Scientist: A tryptophan just ahead of two closely spaced cysteines marks this site on our target, a thioredoxin domain-containing protein from Saccharomycetales.

The target sequence is: MSRVLLRPFLRSQASALQNPGSQQIRLNSSLIKEVTSLKQFKEEIATPKLSVVDFYATWCGPCKAIAPVLENFSNSYKDSTNFLKVDVDQNEEVAMEYGVSAMPTFVLFKNGEGIGKIVGANAQGLKKAIEEYK

The starting 88-residue minibinder is: DTEEFYSIMYYLYRLAKKIVKKLARQNGASDDIVRRFRRKIRKALRRFLRKFDANRDDGDLAPKTVEDFYKRLQKILKELKKFLKKNS

Structure prediction before any mutation:
Amino acid sequence: MSRVLLRPFLRSQASALQNPGSQQIRLNSSLIKEVTSLKQFKEEIATPKLSVVDFYATWCGPCKAIAPVLENFSNSYKDSTNFLKVDVDQNEEVAMEYGVSAMPTFVLFKNGEGIGKIVGANAQGLKKAIEEYK
Amino acid sequence: DTEEFYSIMYYLYRLAKKIVKKLARQNGASDDIVRRFRRKIRKALRRFLRKFDANRDDGDLAPKTVEDFYKRLQKILKELKKFLKKNS
């Protein structure tokens, strides 16, 4: 019965309760910063460090599907690259300012300037672009 | 494909919201009317996306869902036009 499958889960939770800090740290935060205004967006991309911006919508299936890959990239490139995300439904003016017309779209920035664009959930194309511009 | 479906739905959604604001502005309608009809459009989008997500193994569903959403948007825009004409 399904109760047998619950014992390993409950055992794992009991262990976490005994050592709470060591087992929860890796799940507490994302390195991808949500941007919620055009002003904030322009401030965030002004850096000489590479910025990768994920233009997404919460209702977009491919956007959800690639999200774990983007989380992995944010950790792999944390020393060279800032990762940002923009909900196009909540931030229409940011999406319009940067010409976002497909879901998802990734735009790469340095010093406030768009230097690359990856349209669609193209993880390998995005990785290649990050390696090129980092 | 699936990415094309979501991009077309986003395009129709954005276009319809833009038309609502344009029609409302042309007729001196309040921001409340713009928000009301944009809410109808958002609700329609969520309804058709839920239908698509629940049945995504059906290969014919994407074109039909796009068509049905477009027809619903046309109905919402006709409703707005009637409202603006009555209240002009």

How do they meet?

Colleague: Every structure and outcome here is computed, and none is measured in an assay. That tryptophan, target W59, touches binder Y6 and Y10 on helix 1 and L45 and L49 on helix 2. The binder also makes polar contacts with the target's backbone and its acidic D89 and E92.

Scientist: What about mutating the binder with Y11Q in helix 1 and A62M in helix 3? Neither original residue holds a target contact.

Colleague: The mutant scores above the start and becomes the working design. Q11 hydrogen-bonds to the backbone of target S101, while M62 stays unengaged. The new bond plausibly helps, though neither mutation is isolated.

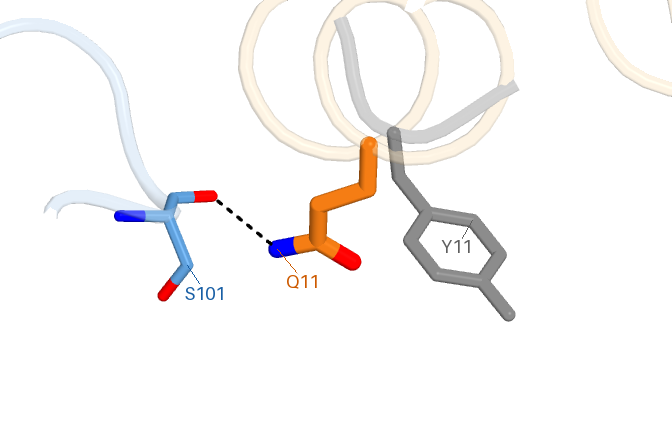
Y11Q beside target S101, with the old side chain gray, the new one orange and the target blue. The close-ups each come from a single predicted structure, whose polar contacts are dashed; some don't hold up in repeat predictions, and the text doesn't count them.

Scientist: And E3G with R42Y? In helix 1, E3 touches target P62, G120 and A121, hydrogen-bonding to the A121 backbone. R42 in helix 2 no longer has its starting salt bridge to target D89.

Colleague: The pair is predicted to be strongly deleterious. No reliable placement emerges. Glycine removes a contacting side chain and may loosen the helix, but R42Y could contribute.

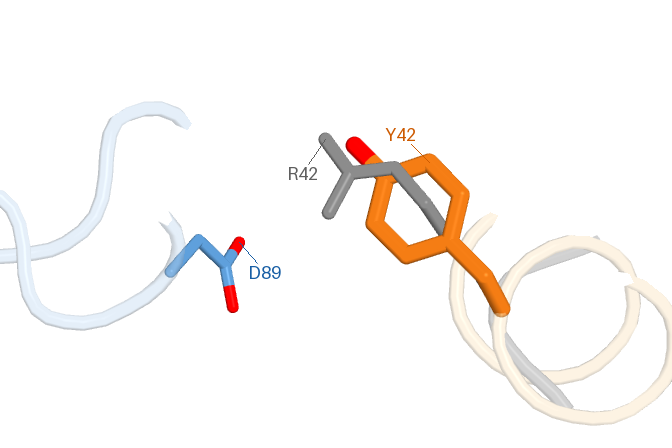
R42Y near target D89, overlaid on the earlier complex.

Scientist: What of R14Q and L49F? R14 in helix 1 hydrogen-bonds to the backbone of target V100 and touches S101; L49 rests against target W59.

Colleague: This mutant scores far below the working design, and its position is uncertain. Glutamine may fall short of the backbone, or phenylalanine may crowd the tryptophan.

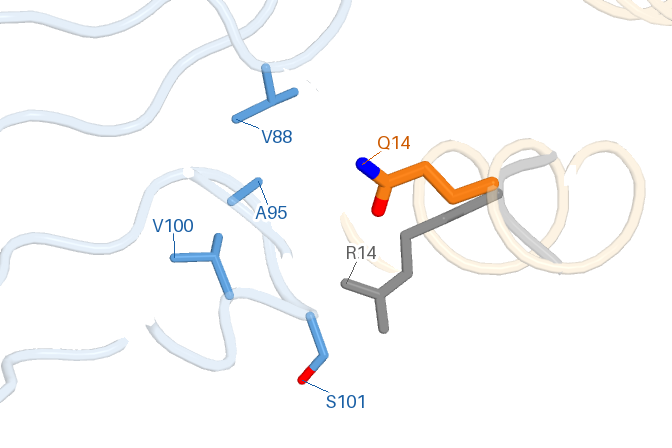
R14Q overlaid on the earlier complex, with target V88, A95, V100 and S101.

Scientist: How about Y13R with L49M? Both original residues touch target W59, and Y13, in helix 1, also hydrogen-bonds to target D89.

Colleague: The modelled interface deteriorates. M49 still meets the tryptophan, R13 forms salt bridges with target D89 and E92, and binder K17 leans on E92. However, binder R38 loses its bridge to E92, so the arginines may be competing for one acid.

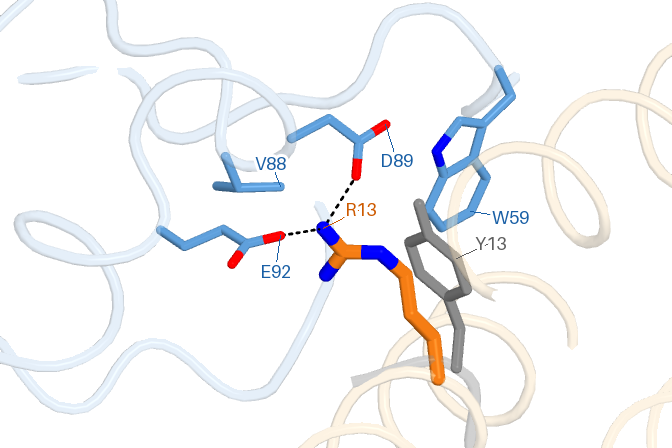
Y13R with target W59, V88, D89 and E92.

Scientist: Suppose we combine E3I, at the contact with target P62, G120 and A121, and R38Q, at helix 2's bridge to target E92?

Colleague: It is predicted to bind much worse, with no dependable arrangement. Isoleucine's side chain cannot hydrogen-bond and glutamine lacks the charge; either loss could matter.

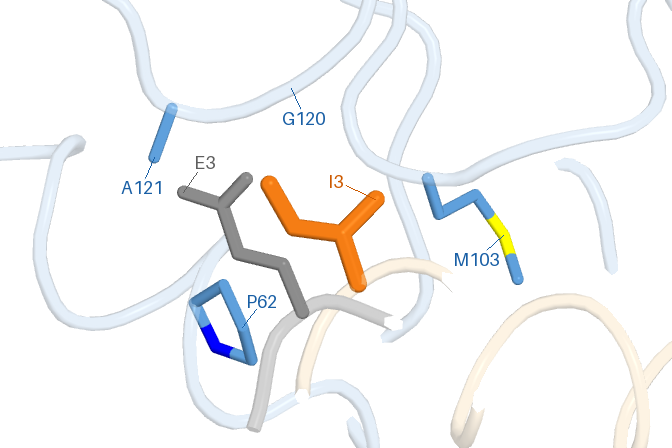
E3I with target P62, M103, G120 and A121.

Scientist: What does Y13H do alone, replacing the tyrosine against target W59 and D89?

Colleague: It scores far below the working design. The complex is too uncertain to read, but histidine's shorter reach may serve those contacts poorly here.

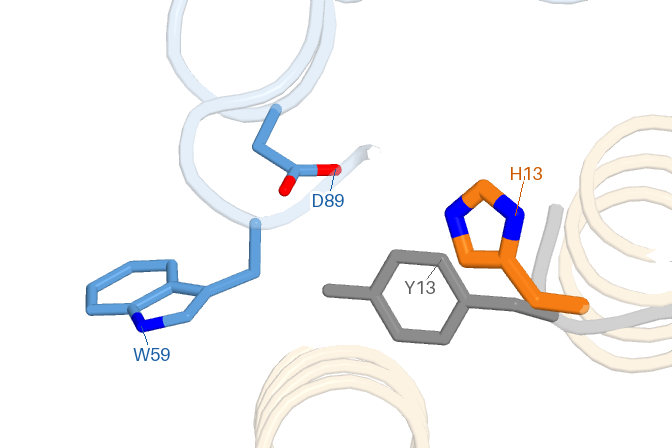
Y13H beside target W59 and D89.

Scientist: And Y10L with K17N, both in helix 1? Y10 lies against target W59, V88, S101 and M103, while K17 pairs with target E92.

Colleague: The modelled interface deteriorates sharply, leaving no trustworthy fit. Leucine probably covers less of that largely hydrophobic patch, and asparagine cannot form a salt bridge. Their effects can't be separated.

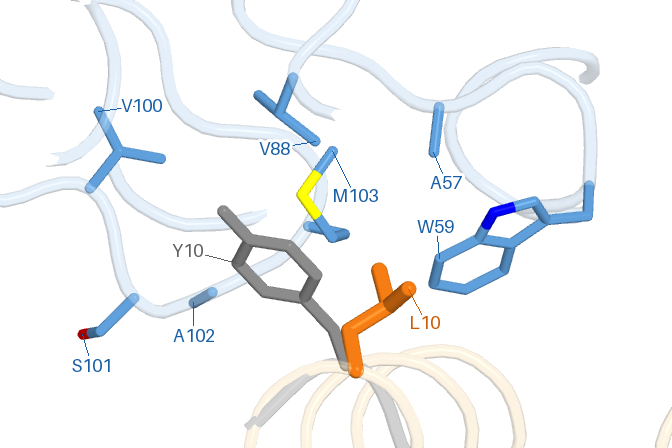
Y10L overlaid on the earlier complex, with target residues including W59, V88, S101 and M103.

Scientist: What happens with Y6I and Q11N? Y6 covers target W59, C60, G61 and P62, and Q11 bonds to the backbone of target S101.

Colleague: Predicted binding is far worse, and the binder's location is unresolved. A flat ring may suit that loop better than branched isoleucine, and asparagine may be too short for the bond.

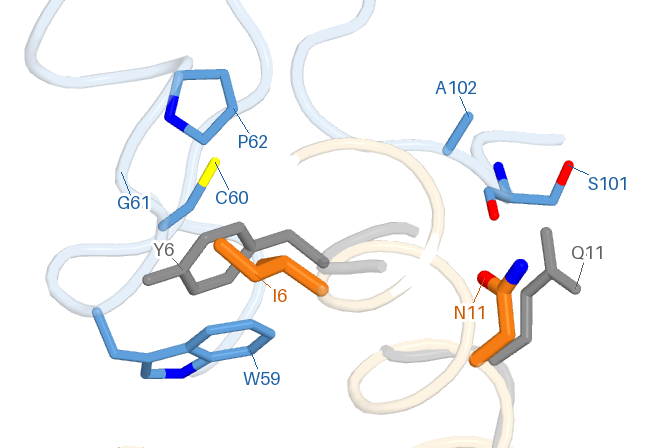
Y6I and Q11N overlaid on the earlier complex, with target W59 through P62, S101 and A102.

Scientist: How does Y13N fare, at the contact with target W59 and D89?

Colleague: It is predicted to be strongly deleterious. No clear geometry results, but a small amide presumably cannot replace both tyrosine's packing and its hydrogen bond.

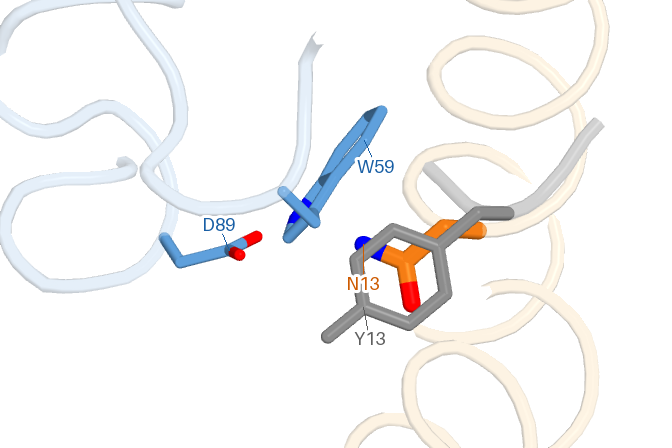
Y13N beside target W59 and D89.

Scientist: What about V34I, at a helix 2 position without a lasting target contact?

Colleague: It is predicted to be neutral and isn't kept. Isoleucine also stays off the target, which probably explains that.

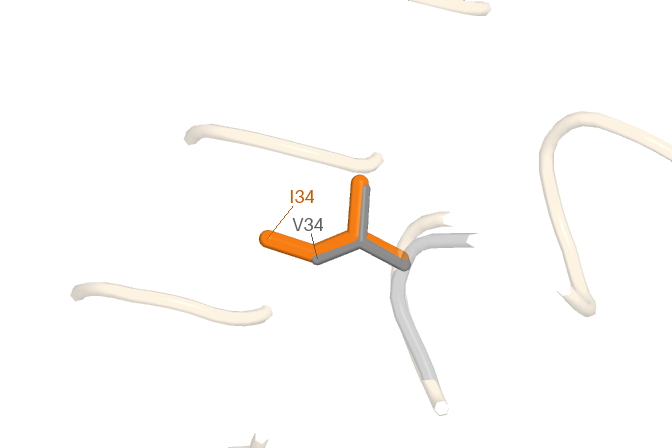
V34I, with the earlier binder overlaid on the new placement.

Scientist: And S7T in helix 1? The serine touches target A102 and hydrogen-bonds to the backbone of target M103.

Colleague: The modelled interface improves, and T7 joins the working design. Threonine keeps both contacts. Its methyl group might fill space or steady the hydroxyl, but the contacts alone don't explain the gain.

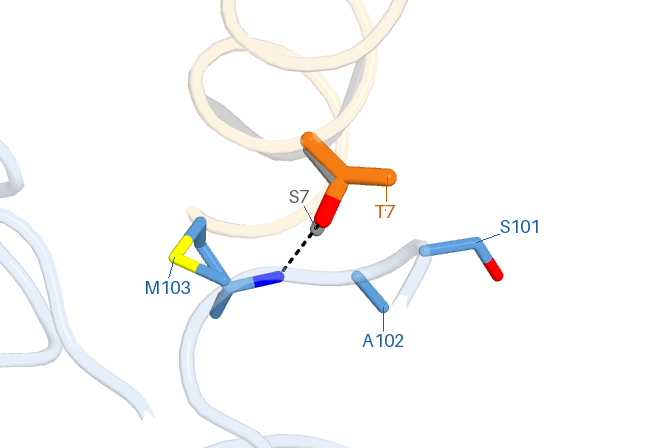
S7T with target S101, A102 and M103.

Scientist: With T7 in place, what does V34I do? The valine still has no target partner.

Colleague: The mutant scores about level, so valine stays. The extra carbon again finds nothing on the target to hold.

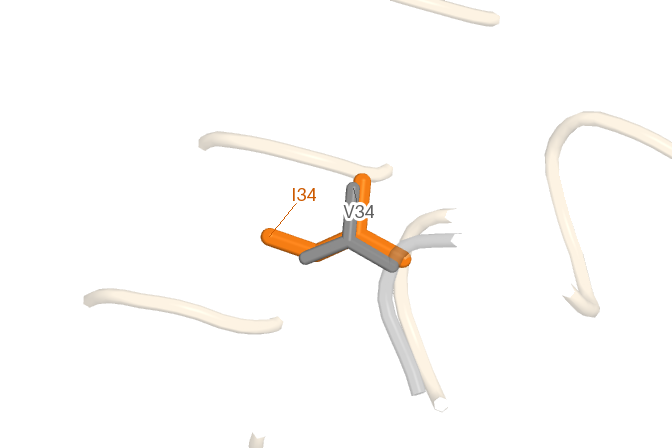
V34I, with no target residue nearby.

Scientist: What about R14N, where arginine reaches target S101 and the V100 backbone?

Colleague: It is predicted to bind worse. N14 holds no contact, and binder K17 loses a salt bridge to target D89. Length seems important here, consistent with the mutant containing R14Q.

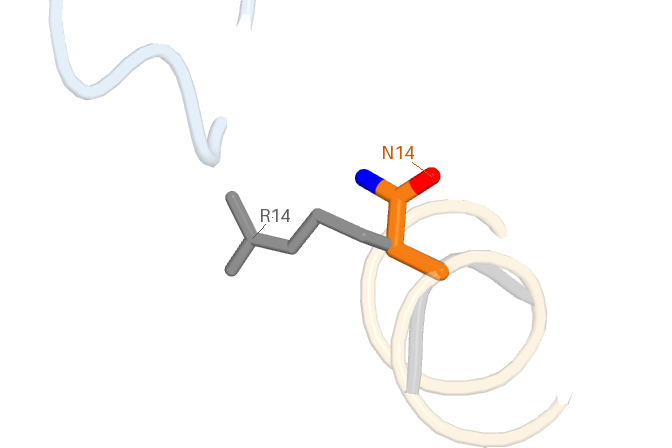
R14N, with the earlier binder overlaid on the new placement.

Scientist: And Y13H together with K18M? Y13 still engages target W59 and D89, while K18 in helix 1 only grazes target M96.

Colleague: The pair is predicted to be beneficial, and both are carried forward. H13 merely brushes the tyrosine's partners, M18 has no persistent contact, and binder R14 slips off target S101, so contacts don't explain it. Since Y13H alone scores so poorly, its effect may depend on K18M, the intervening S7T, or both.

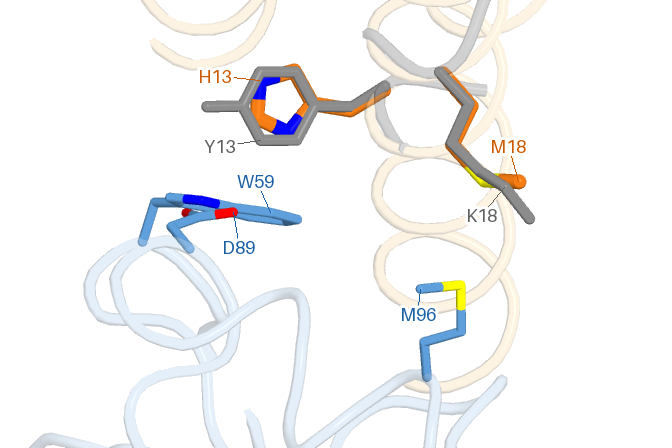
Y13H and K18M with target W59, D89 and M96.

Scientist: How about L49I, where leucine sits against target W59?

Colleague: This mutant scores above the working design and replaces it. I49 keeps that contact, and binder R14 regains target S101. Isoleucine's shape may fit the tryptophan better, though phenylalanine and methionine appear only in paired mutations, limiting comparison.

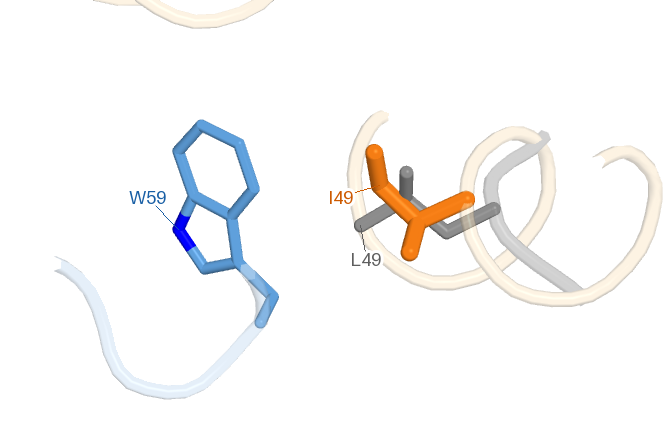
L49I against target W59.

Scientist: What of I8A in helix 1 and K86E in helix 3? Neither position engages the target.

Colleague: Predicted binding is about unchanged, and neither is kept. Both remain unengaged. Binder M9 picks up target W59 while binder R14 loses its packing against target S101, perhaps an even trade.

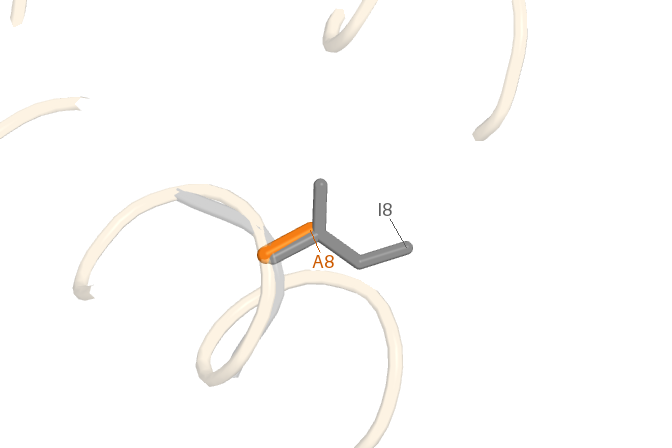
I8A, with no target residue nearby.

Scientist: And A29G, at a loop position with no target partner?

Colleague: It is predicted to be neutral, so alanine stays. Glycine makes no contact either, and loops often tolerate it. Binder R14 comes off target S101 at little apparent cost.

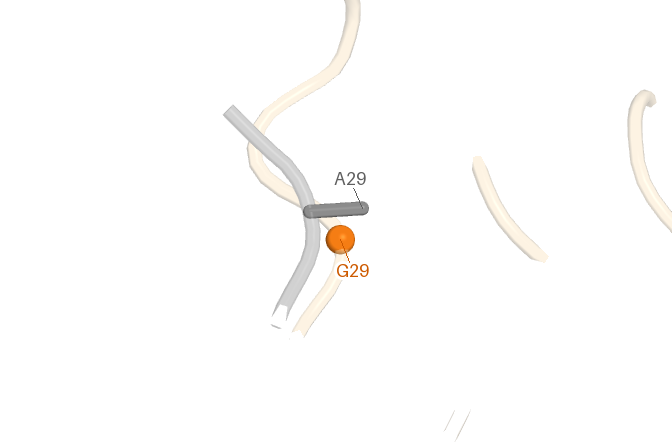
A29G, with no target residue nearby.

Scientist: What about K22R in helix 1 and D32E in helix 2, both off the interface?

Colleague: They score about even with the working design and aren't adopted. Both preserve charge and stay off the target, a likely reason. Again binder M9 gains target W59 as binder R14 leaves target S101.

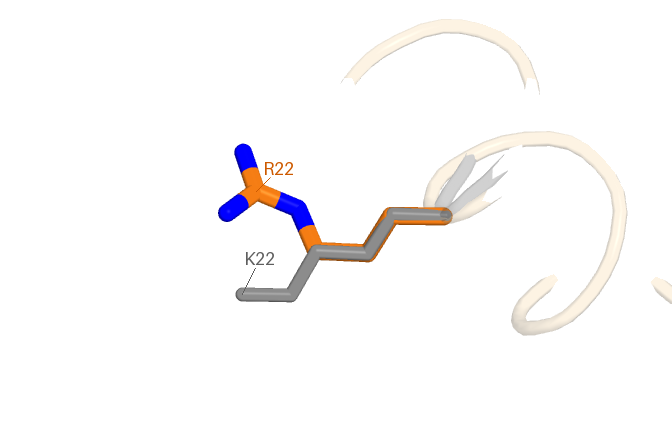
K22R, with the earlier binder overlaid on the new placement.

Scientist: Which design comes out best overall?

Colleague: The one carrying S7T, Y11Q, Y13H, K18M, L49I and A62M. It scores far above the start, with a confidently modelled interface.

Its sequence is: DTEEFYTIMYQLHRLAKMIVKKLARQNGASDDIVRRFRRKIRKALRRFIRKFDANRDDGDLMPKTVEDFYKRLQKILKELKKFLKKNS

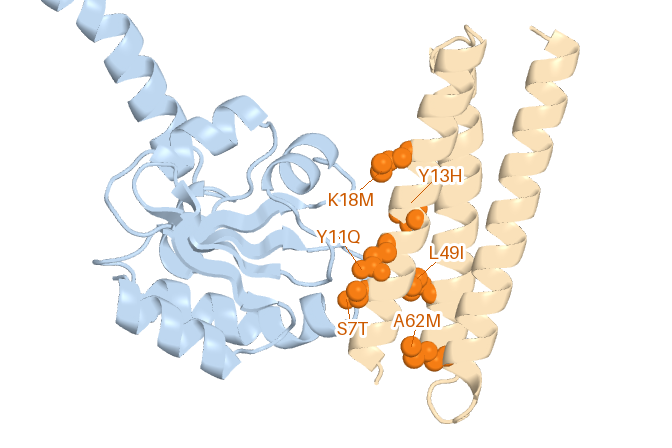
The final complex, with the target pale blue, the binder pale orange and side chains changed from the start as orange spheres.

Scientist: So what does this target want from a binder?

Colleague: The predictions favor surrounding target W59 with aromatic side chains at binder positions 6 and 10 and aliphatic ones at 45 and 49, preferably isoleucine at 49. They also favor hydrogen bonds to the target's loop backbone: binder E3 to A121, T7 to M103, Q11 to S101, and Y10 and R14 to V100. Positive charges complete the interface, with binder K17 pairing with target D89 and E92, and binder R38 with E92.

They disfavor shortening binder R14 and, judging from paired mutations, removing the rings at 6 and 10 or the charges at 3, 17 and 38. Binder position 13 needs care: asparagine fares badly, and histidine is favored only in designs that also carry T7 and M18. Conservative mutations away from the interface are expected to offer little.